Designing a minibinder for the loops of a Bacteroidales discoidin domain

How do you get rigid helices to hold a patch of loops where greasy aromatic rings sit beside charged side chains and exposed backbone? Covering the rings can pay, but any polar group buried along with them needs a new partner. That was the problem an 84-residue helical minibinder faced on this discoidin domain-containing protein from Bacteroidales. Nothing here was measured; every structure and outcome is a prediction.

Target sequence: RGSGNMKVWLPQDVKAARPAMPATLASTAEVASSSPSPALRCVNDGLVPADGNDRSIPYFHWWPKQGTTEWVSYTFPEPKRIESATVYWYEDQPWGGCKVPESWNIEYRTADGKWLSVPEADGYPVKKGSACTVNFTPVTANAVRLHVKQPEKFSCGLFEWTVK

Starting binder: SAKRVVDELKELVDGSKLLEDDKERLKVILSNALRVYNKGKMTPAKAKDMVQFTMEVAEQAGASEDFKKKFFKKLEELKKEMLQ

Backbone model:
Amino acid sequence: RGSGNMKVWLPQDVKAARPAMPATLASTAEVASSSPSPALRCVNDGLVPADGNDRSIPYFHWWPKQGTTEWVSYTFPEPKRIESATVYWYEDQPWGGCKVPESWNIEYRTADGKWLSVPEADGYPVKKGSACTVNFTPVTANAVRLHVKQPEKFSCGLFEWTVK
Amino acid sequence: SAKRVVDELKELVDGSKLLEDDKERLKVILSNALRVYNKGKMTPAKAKDMVQFTMEVAEQAGASEDFKKKFFKKLEELKKEMLQ
Repeated sequence: RGSGNMKVWLPQDVKAARPAMPATLASTAEVASSSPSPALRCVNDGLVPADGNDRSIPYFHWWPKQGTTEWVSYTFPEPKRIESATVYWYEDQPWGGCKVPESWNIEYRTADGKWLSVPEADGYPVKKGSACTVNFTPVTANAVRLHVKQPEKFSCGLFEWTVK
Repeated sequence: SAKRVVDELKELVDGSKLLEDDKERLKVILSNALRVYNKGKMTPAKAKDMVQFTMEVAEQAGASEDFKKKFFKKLEELKKEMLQ
């Protein structure tokens, strides 16, 4: 390609160059969020960043909301035993308005429809573009959600989240 | 000037069929690029990253191929202005 060719980011090129991770519990879950977005499908498409500076794959975000509490949920066709979750956080600094969360936790839906935080979580790391894993005492639930507190003047986003 | 090219880019965004929230996000990015430039902190590596990131945002927002071609050409013009 000569000097006159444009280089434009294309989702198909990312998929061709980077295979999706193997299917997980997240792969077939029904996905919902506190904010509607066509990009929501990115959270379980199996594509994860290569390192903390890799922004070359599709992502989901809650922009323009700032400082709010937001969520993404997985609903399974049947109850699943869940003992850990992994999130890959998105940041777009210095150009954009997205940063890693102020805090986050994993919730599960009880049989009577209430949401509770997972028990005995070992920590909720916030490192951009890297596997951020929380382990907890196993729960059995038909739905789990990623519950996020956005920094006061920023939004959050993620490339992928999985549960095991 | 870099400011003039940023203003032209914002006009392209405003004239597009993108959702209003997506237009606002792109305009925030362009304003932040100008801020980095005005502080004397725009390097060739940062300018390349700025163009790539802005195009990624346009792509995820569902921008048309025609818009992306015009937008990319103008972003490359902005990069040249900022690195003079």

Binder helices 2 and 3 made most of the initial contacts, with I29, N32, A33, V36, M42, K46, D49, M50 and F53 gathered around target W95. A script chose each round's mutations and applied them to the current lead, the best design up to then. Below, residues belong to the binder unless marked as the target's.

1. The first round combined K46T and Q60E in helix 3 with K69R in helix 4. K46 lay against target W95, Q60 rested on target Y59 and hydrogen-bonded to its backbone, and K69 grazed target M6. The change helped predicted binding, and all three were kept. T46 stayed on the tryptophan, E60 hydrogen-bonded to the tyrosine, and R69 had no lasting contact. Q52 also gained a hydrogen bond to target W9. A carboxylate may suit that tyrosine, but no mutation was tested alone.

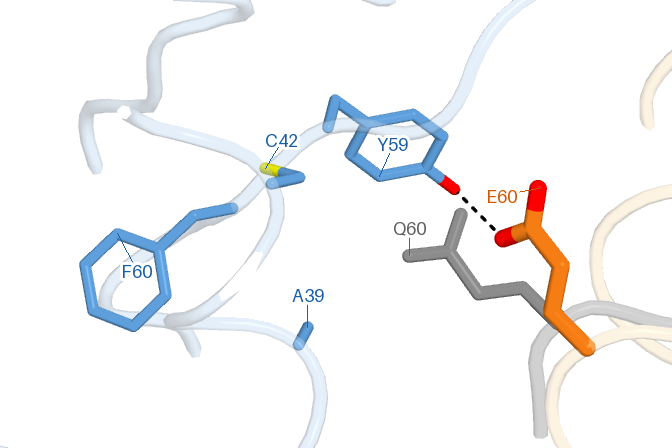
Q60E near target Y59 and F60, with the old side chain gray, the new one orange and target residues blue. The close-ups each come from a single predicted structure, whose polar contacts are dashed; the discussion ignores those that don't recur across predictions.

2. Next came I29E, at a helix 2 residue that packed against target W95. What you got was a steep decline in predicted binding. The variant had no reliable docked position, probably because a charge was a poor replacement for the hydrocarbon covering the indole ring.

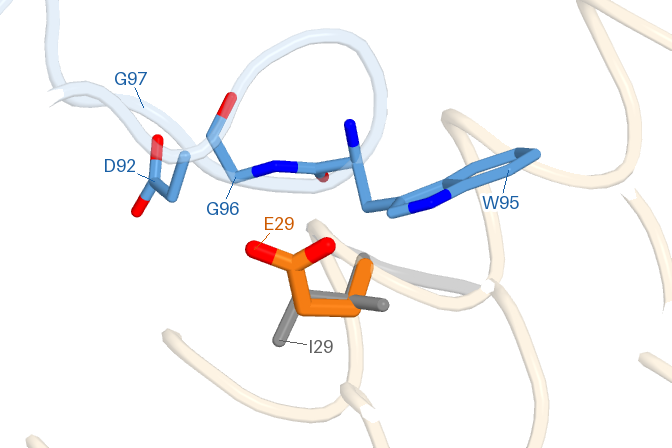
I29E overlaid on the earlier pose, with target D92, W95, G96 and G97.

3. This round tried F53M, E60A and E76Y. F53 touched target R55, D92 and W95, E60 bonded to target Y59, and E76 in helix 4 formed a salt bridge with target K7. If I had to sum up the prediction, it'd be much worse. The binder shifted, and although M53 kept the same neighbors, both glutamate interactions vanished. Those losses, or the missing flat ring, could have been responsible.

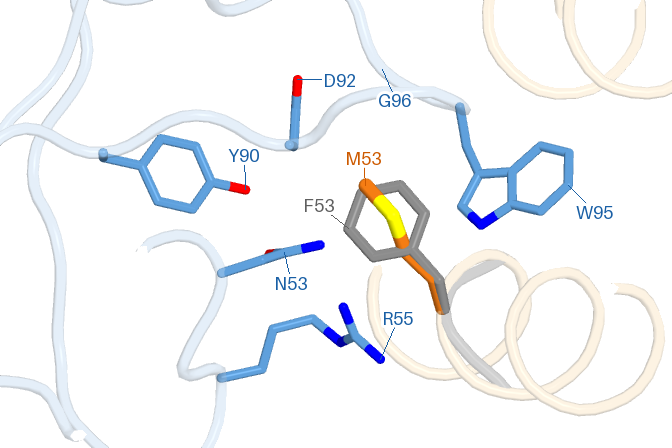
F53M near target R55, D92 and W95, with the old binder overlaid on the new pose.

4. R25N, V28M and F53D went in together. R25 in helix 2 hydrogen-bonded to target Y59, H61 and Y90 and paired with target D92; V28 touched target W63, and F53 target W95. In silico, affinity fell far below the current lead's, with no dependable pose. Asparagine likely could not span arginine's network, and aspartate would have brought like charge near target D92.

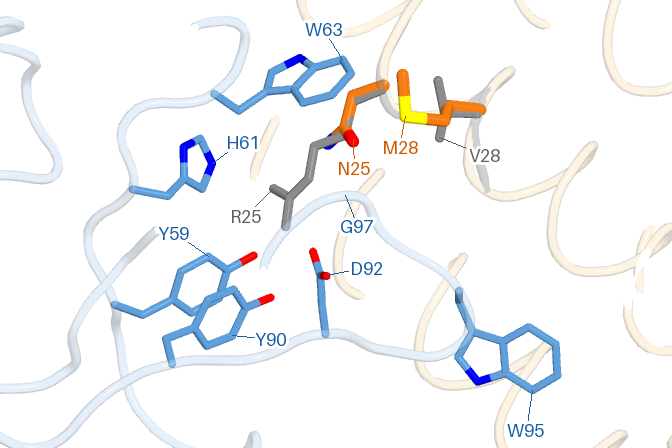
R25N and V28M overlaid on the earlier pose, with target Y59, H61, W63, Y90 and D92.

5. E24L changed a single helix 2 residue that leaned on target W63. Against the current lead, it won on predicted affinity and was carried forward. L24 touched the same ring, so the likely gain was a better chemical match, with a nonpolar side chain replacing a carboxylate that is costly to strip of water.

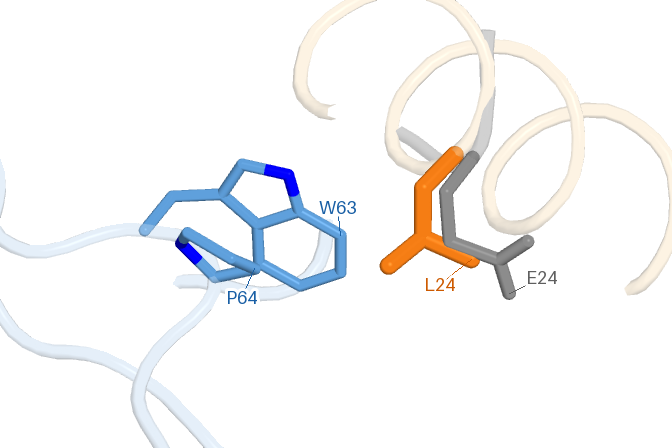
E24L beside target W63 and P64.

6. D22I altered a helix 2 position with no persistent target contact. The change hurt predicted binding. I22 made no contact either, but D21 lost its hold on target W63 and P64, and R25 its hydrogen bond to target H61. The effect appeared indirect, perhaps through how the start of the helix sat.

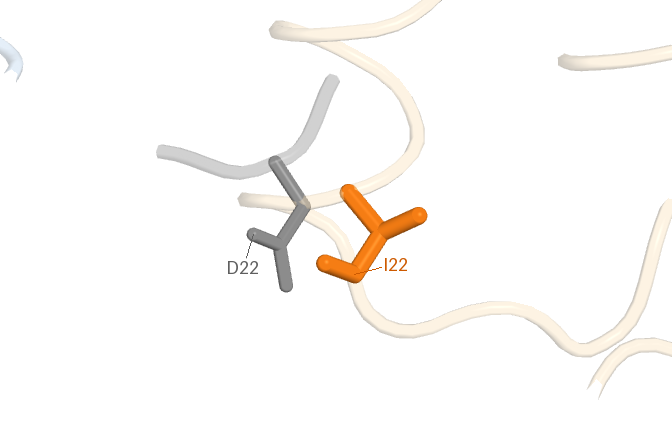
D22I, with no target residue near enough to draw.

7. Then came V28Y, T46K and F72E. V28 touched target W63, T46 target W95, and F72 in helix 4 target K7, V8 and W9. What you got was essentially no shift in predicted binding, so the lead stood. The binder moved, Y28 added contacts with target G96 and G97, K46 stayed on the tryptophan, and E72 lost touch. Gains and losses may have cancelled.

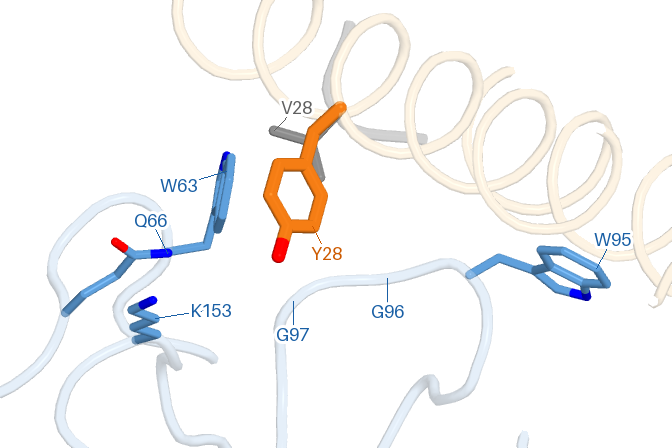
V28Y near target W63, G96 and G97.

8. L24Y, M50K and Q52H replaced residues lying against target W63, W95 and W9, respectively. The short verdict on predicted binding was far worse. No trustworthy pose emerged. I would suspect the lysine, which put a charge into the nonpolar cluster around target W95, though the other two could have contributed.

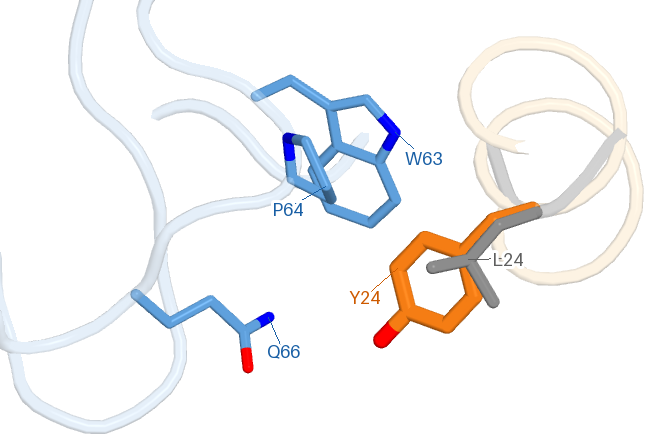
L24Y overlaid on the earlier pose, with target W63, P64 and Q66.

9. This set was L24A, M55L and E60L. L24 covered target W63, M55 in helix 3 touched target W9, and E60 bonded to target Y59. In silico, affinity declined relative to the current lead. In a shifted pose, A24 still reached its ring, L55 had no stable contact, and L60 touched the tyrosine without a hydrogen bond. Less ring coverage and the missing bond were plausible costs.

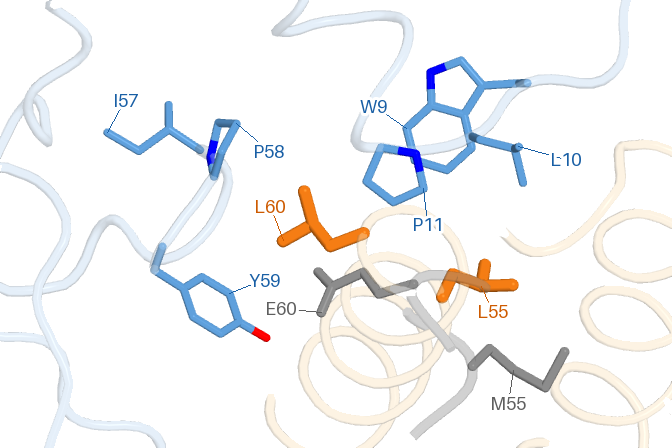
E60L and M55L near target W9, P58 and Y59.

10. R35A, D49Y and F72L followed. R35 in helix 2 brushed target P94, D49 paired with target R55 and hydrogen-bonded to target W95, and F72 lay on target K7 through W9. Against the current lead, the variant lost heavily on predicted affinity. The binder moved, and neither A35 nor L72 held a contact. Y49 hydrogen-bonded to the arginine and packed on the tryptophan, which probably did not make up for the lost salt bridge.

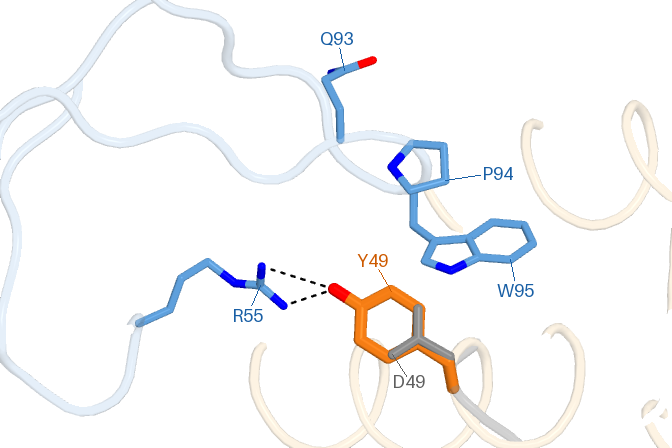
D49Y near target R55 and W95, with the old binder overlaid on the new pose.

11. Here the mutations were R25M, T46F and Q52T. R25 held its polar network, T46 touched target W95, and Q52 bonded to target W9. The change weakened predicted binding. With the binder repositioned, M25 packed on target W63, G96 and G97, F46 added target P94, and T52 lost contact. D49 also lost its salt bridge to target R55, while E56 gained one. The new packing apparently could not replace arginine's polar bonds.

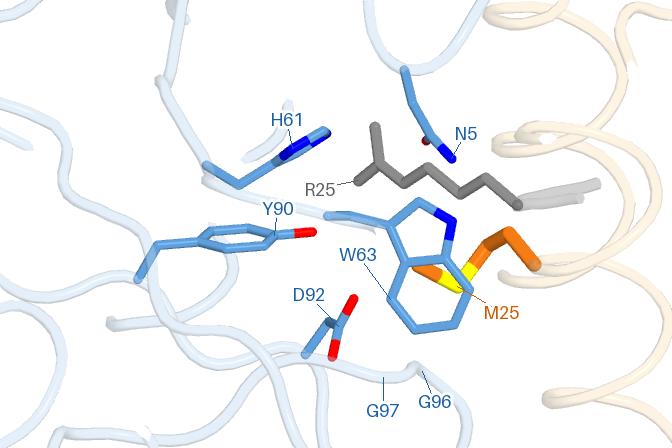
R25M near target H61, W63, Y90, D92, G96 and G97.

12. E8Q in helix 1 was combined with D22I and M55K. Only M55 had a steady contact, with target W9. What you got was an improvement in predicted binding, and this became the current lead. None of the new residues held a target contact, Q52 left target W9, and R25 now packed against target H61 instead of bonding to it. The contacts did not explain the gain. Since D22I had hurt by itself, its companions evidently mattered.

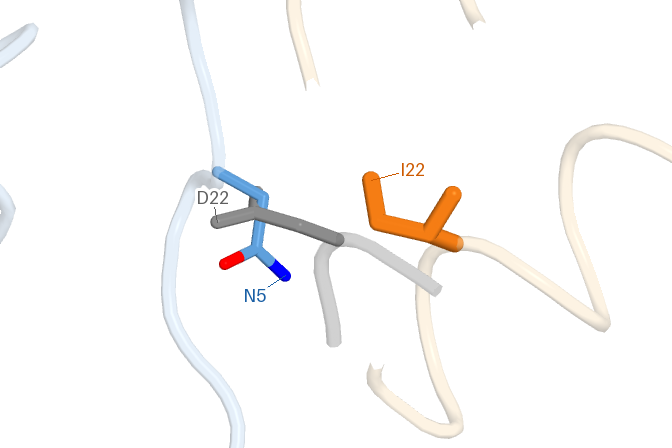
D22I with target N5 nearby.

13. L19Y, D21M and F53W came next. L19, in a loop, skimmed target S3; D21 touched target P64 and made a backbone hydrogen bond with target W63; F53 lay on target D92 and W95. My summary of the prediction would be much worse. Y19 made no lasting contact, M21 packed on target W63 and P64, and W53 also reached target N53 and R55. But the binder shifted and R25 lost its bonds to target Y59 and Y90, suggesting that added bulk displaced it.

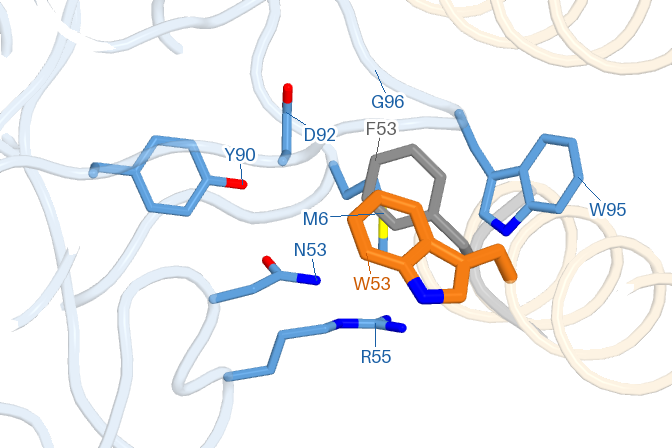
F53W among target N53, R55, D92 and W95.

14. This round made R25K, T46I and E60M. R25 bridged target Y59, Y90 and D92, T46 touched target W95, and E60 contacted target K7 and Y59. Computed affinity dropped far below the current lead's, and no convincing pose was found. Lysine kept the charge but lacked arginine's flat, multi-donor head, which may have mattered alongside the loss of E60.

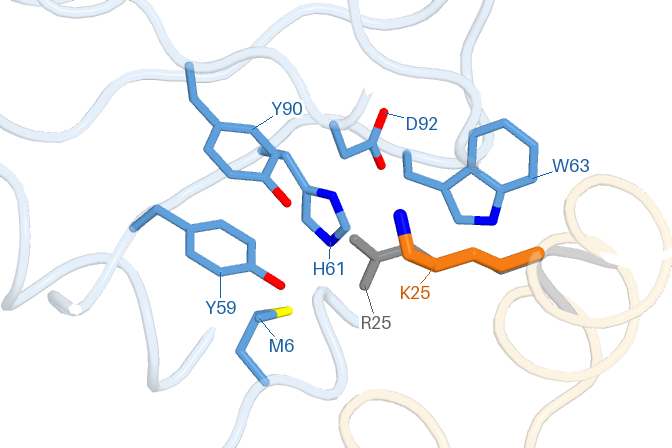
R25K overlaid on the earlier pose, with target Y59, H61, Y90 and D92.

15. D21N, M50E and E60A altered contacts with target W63 and P64, target W95, and target K7 and Y59, respectively. Against the current lead, the variant lost badly on predicted affinity and had no reliable pose. As in round 8, a charge at position 50 was a reasonable but unisolated suspect.

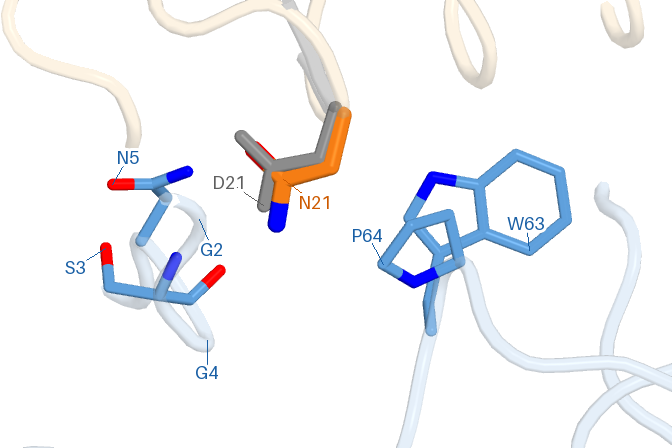
D21N overlaid on the earlier pose, with target N5, W63 and P64.

16. I22W, L24V and E60K were tried together. I22 had no steady partner, L24 covered target W63, and E60 sat against target K7 and Y59. The change hurt predicted binding severely. In the altered pose, W22 remained uninvolved, V24 still touched its ring, and K60 only grazed the tyrosine. A positive charge near target K7 may have added repulsion to the lost hydrogen bond.

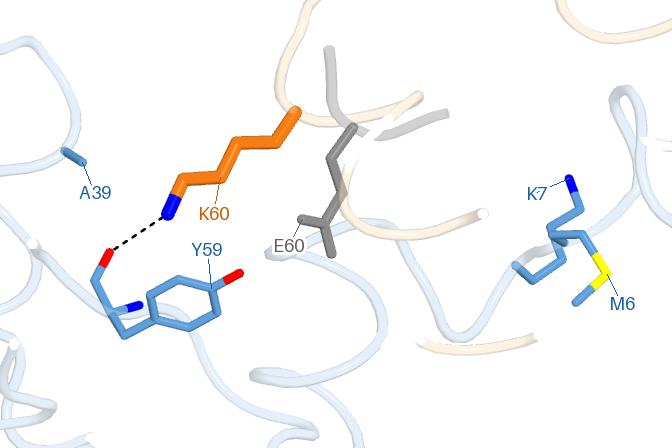
E60K near target K7 and Y59.

The best design overall came from round 12 and carried E8Q, D22I, E24L, K46T, M55K, Q60E and K69R. It had a confidently modelled interface and far better predicted binding than the start.

Final binder: SAKRVVDQLKELVDGSKLLEDIKLRLKVILSNALRVYNKGKMTPATAKDMVQFTKEVAEEAGASEDFKRKFFKKLEELKKEMLQ

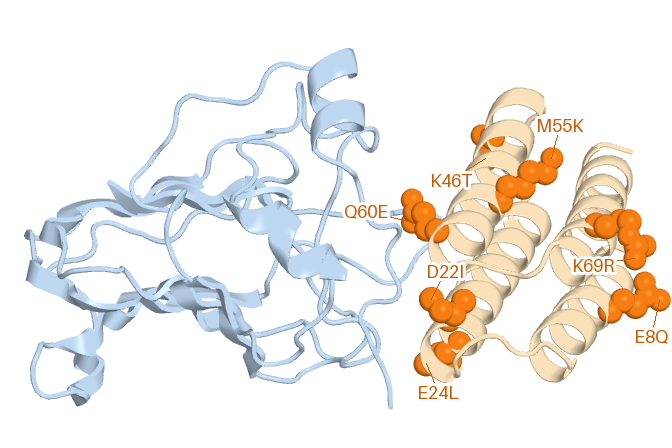
The final complex, with the target pale blue, the binder pale orange and side chains that differ from the start as orange spheres.

So what did this target want? The predictions favored a largely nonpolar pocket for target W95, built from I29, A33, V36, M42, M50 and F53, with N32 bonding to the target backbone and D49 pairing with target R55. They also favored leucine at 24 against target W63, arginine at 25 linking target Y59, Y90 and D92, and glutamate at 60 beside target K7 and Y59. Steady contact with target W9 appeared dispensable.

They argued against charge at 29 or 50 and against replacing R25, D49, F53 or E60, even with residues that touched more of the target. The preferences at 24 and 29 had support from single mutations, while the rest came from combined changes or modelled contacts and were less certain.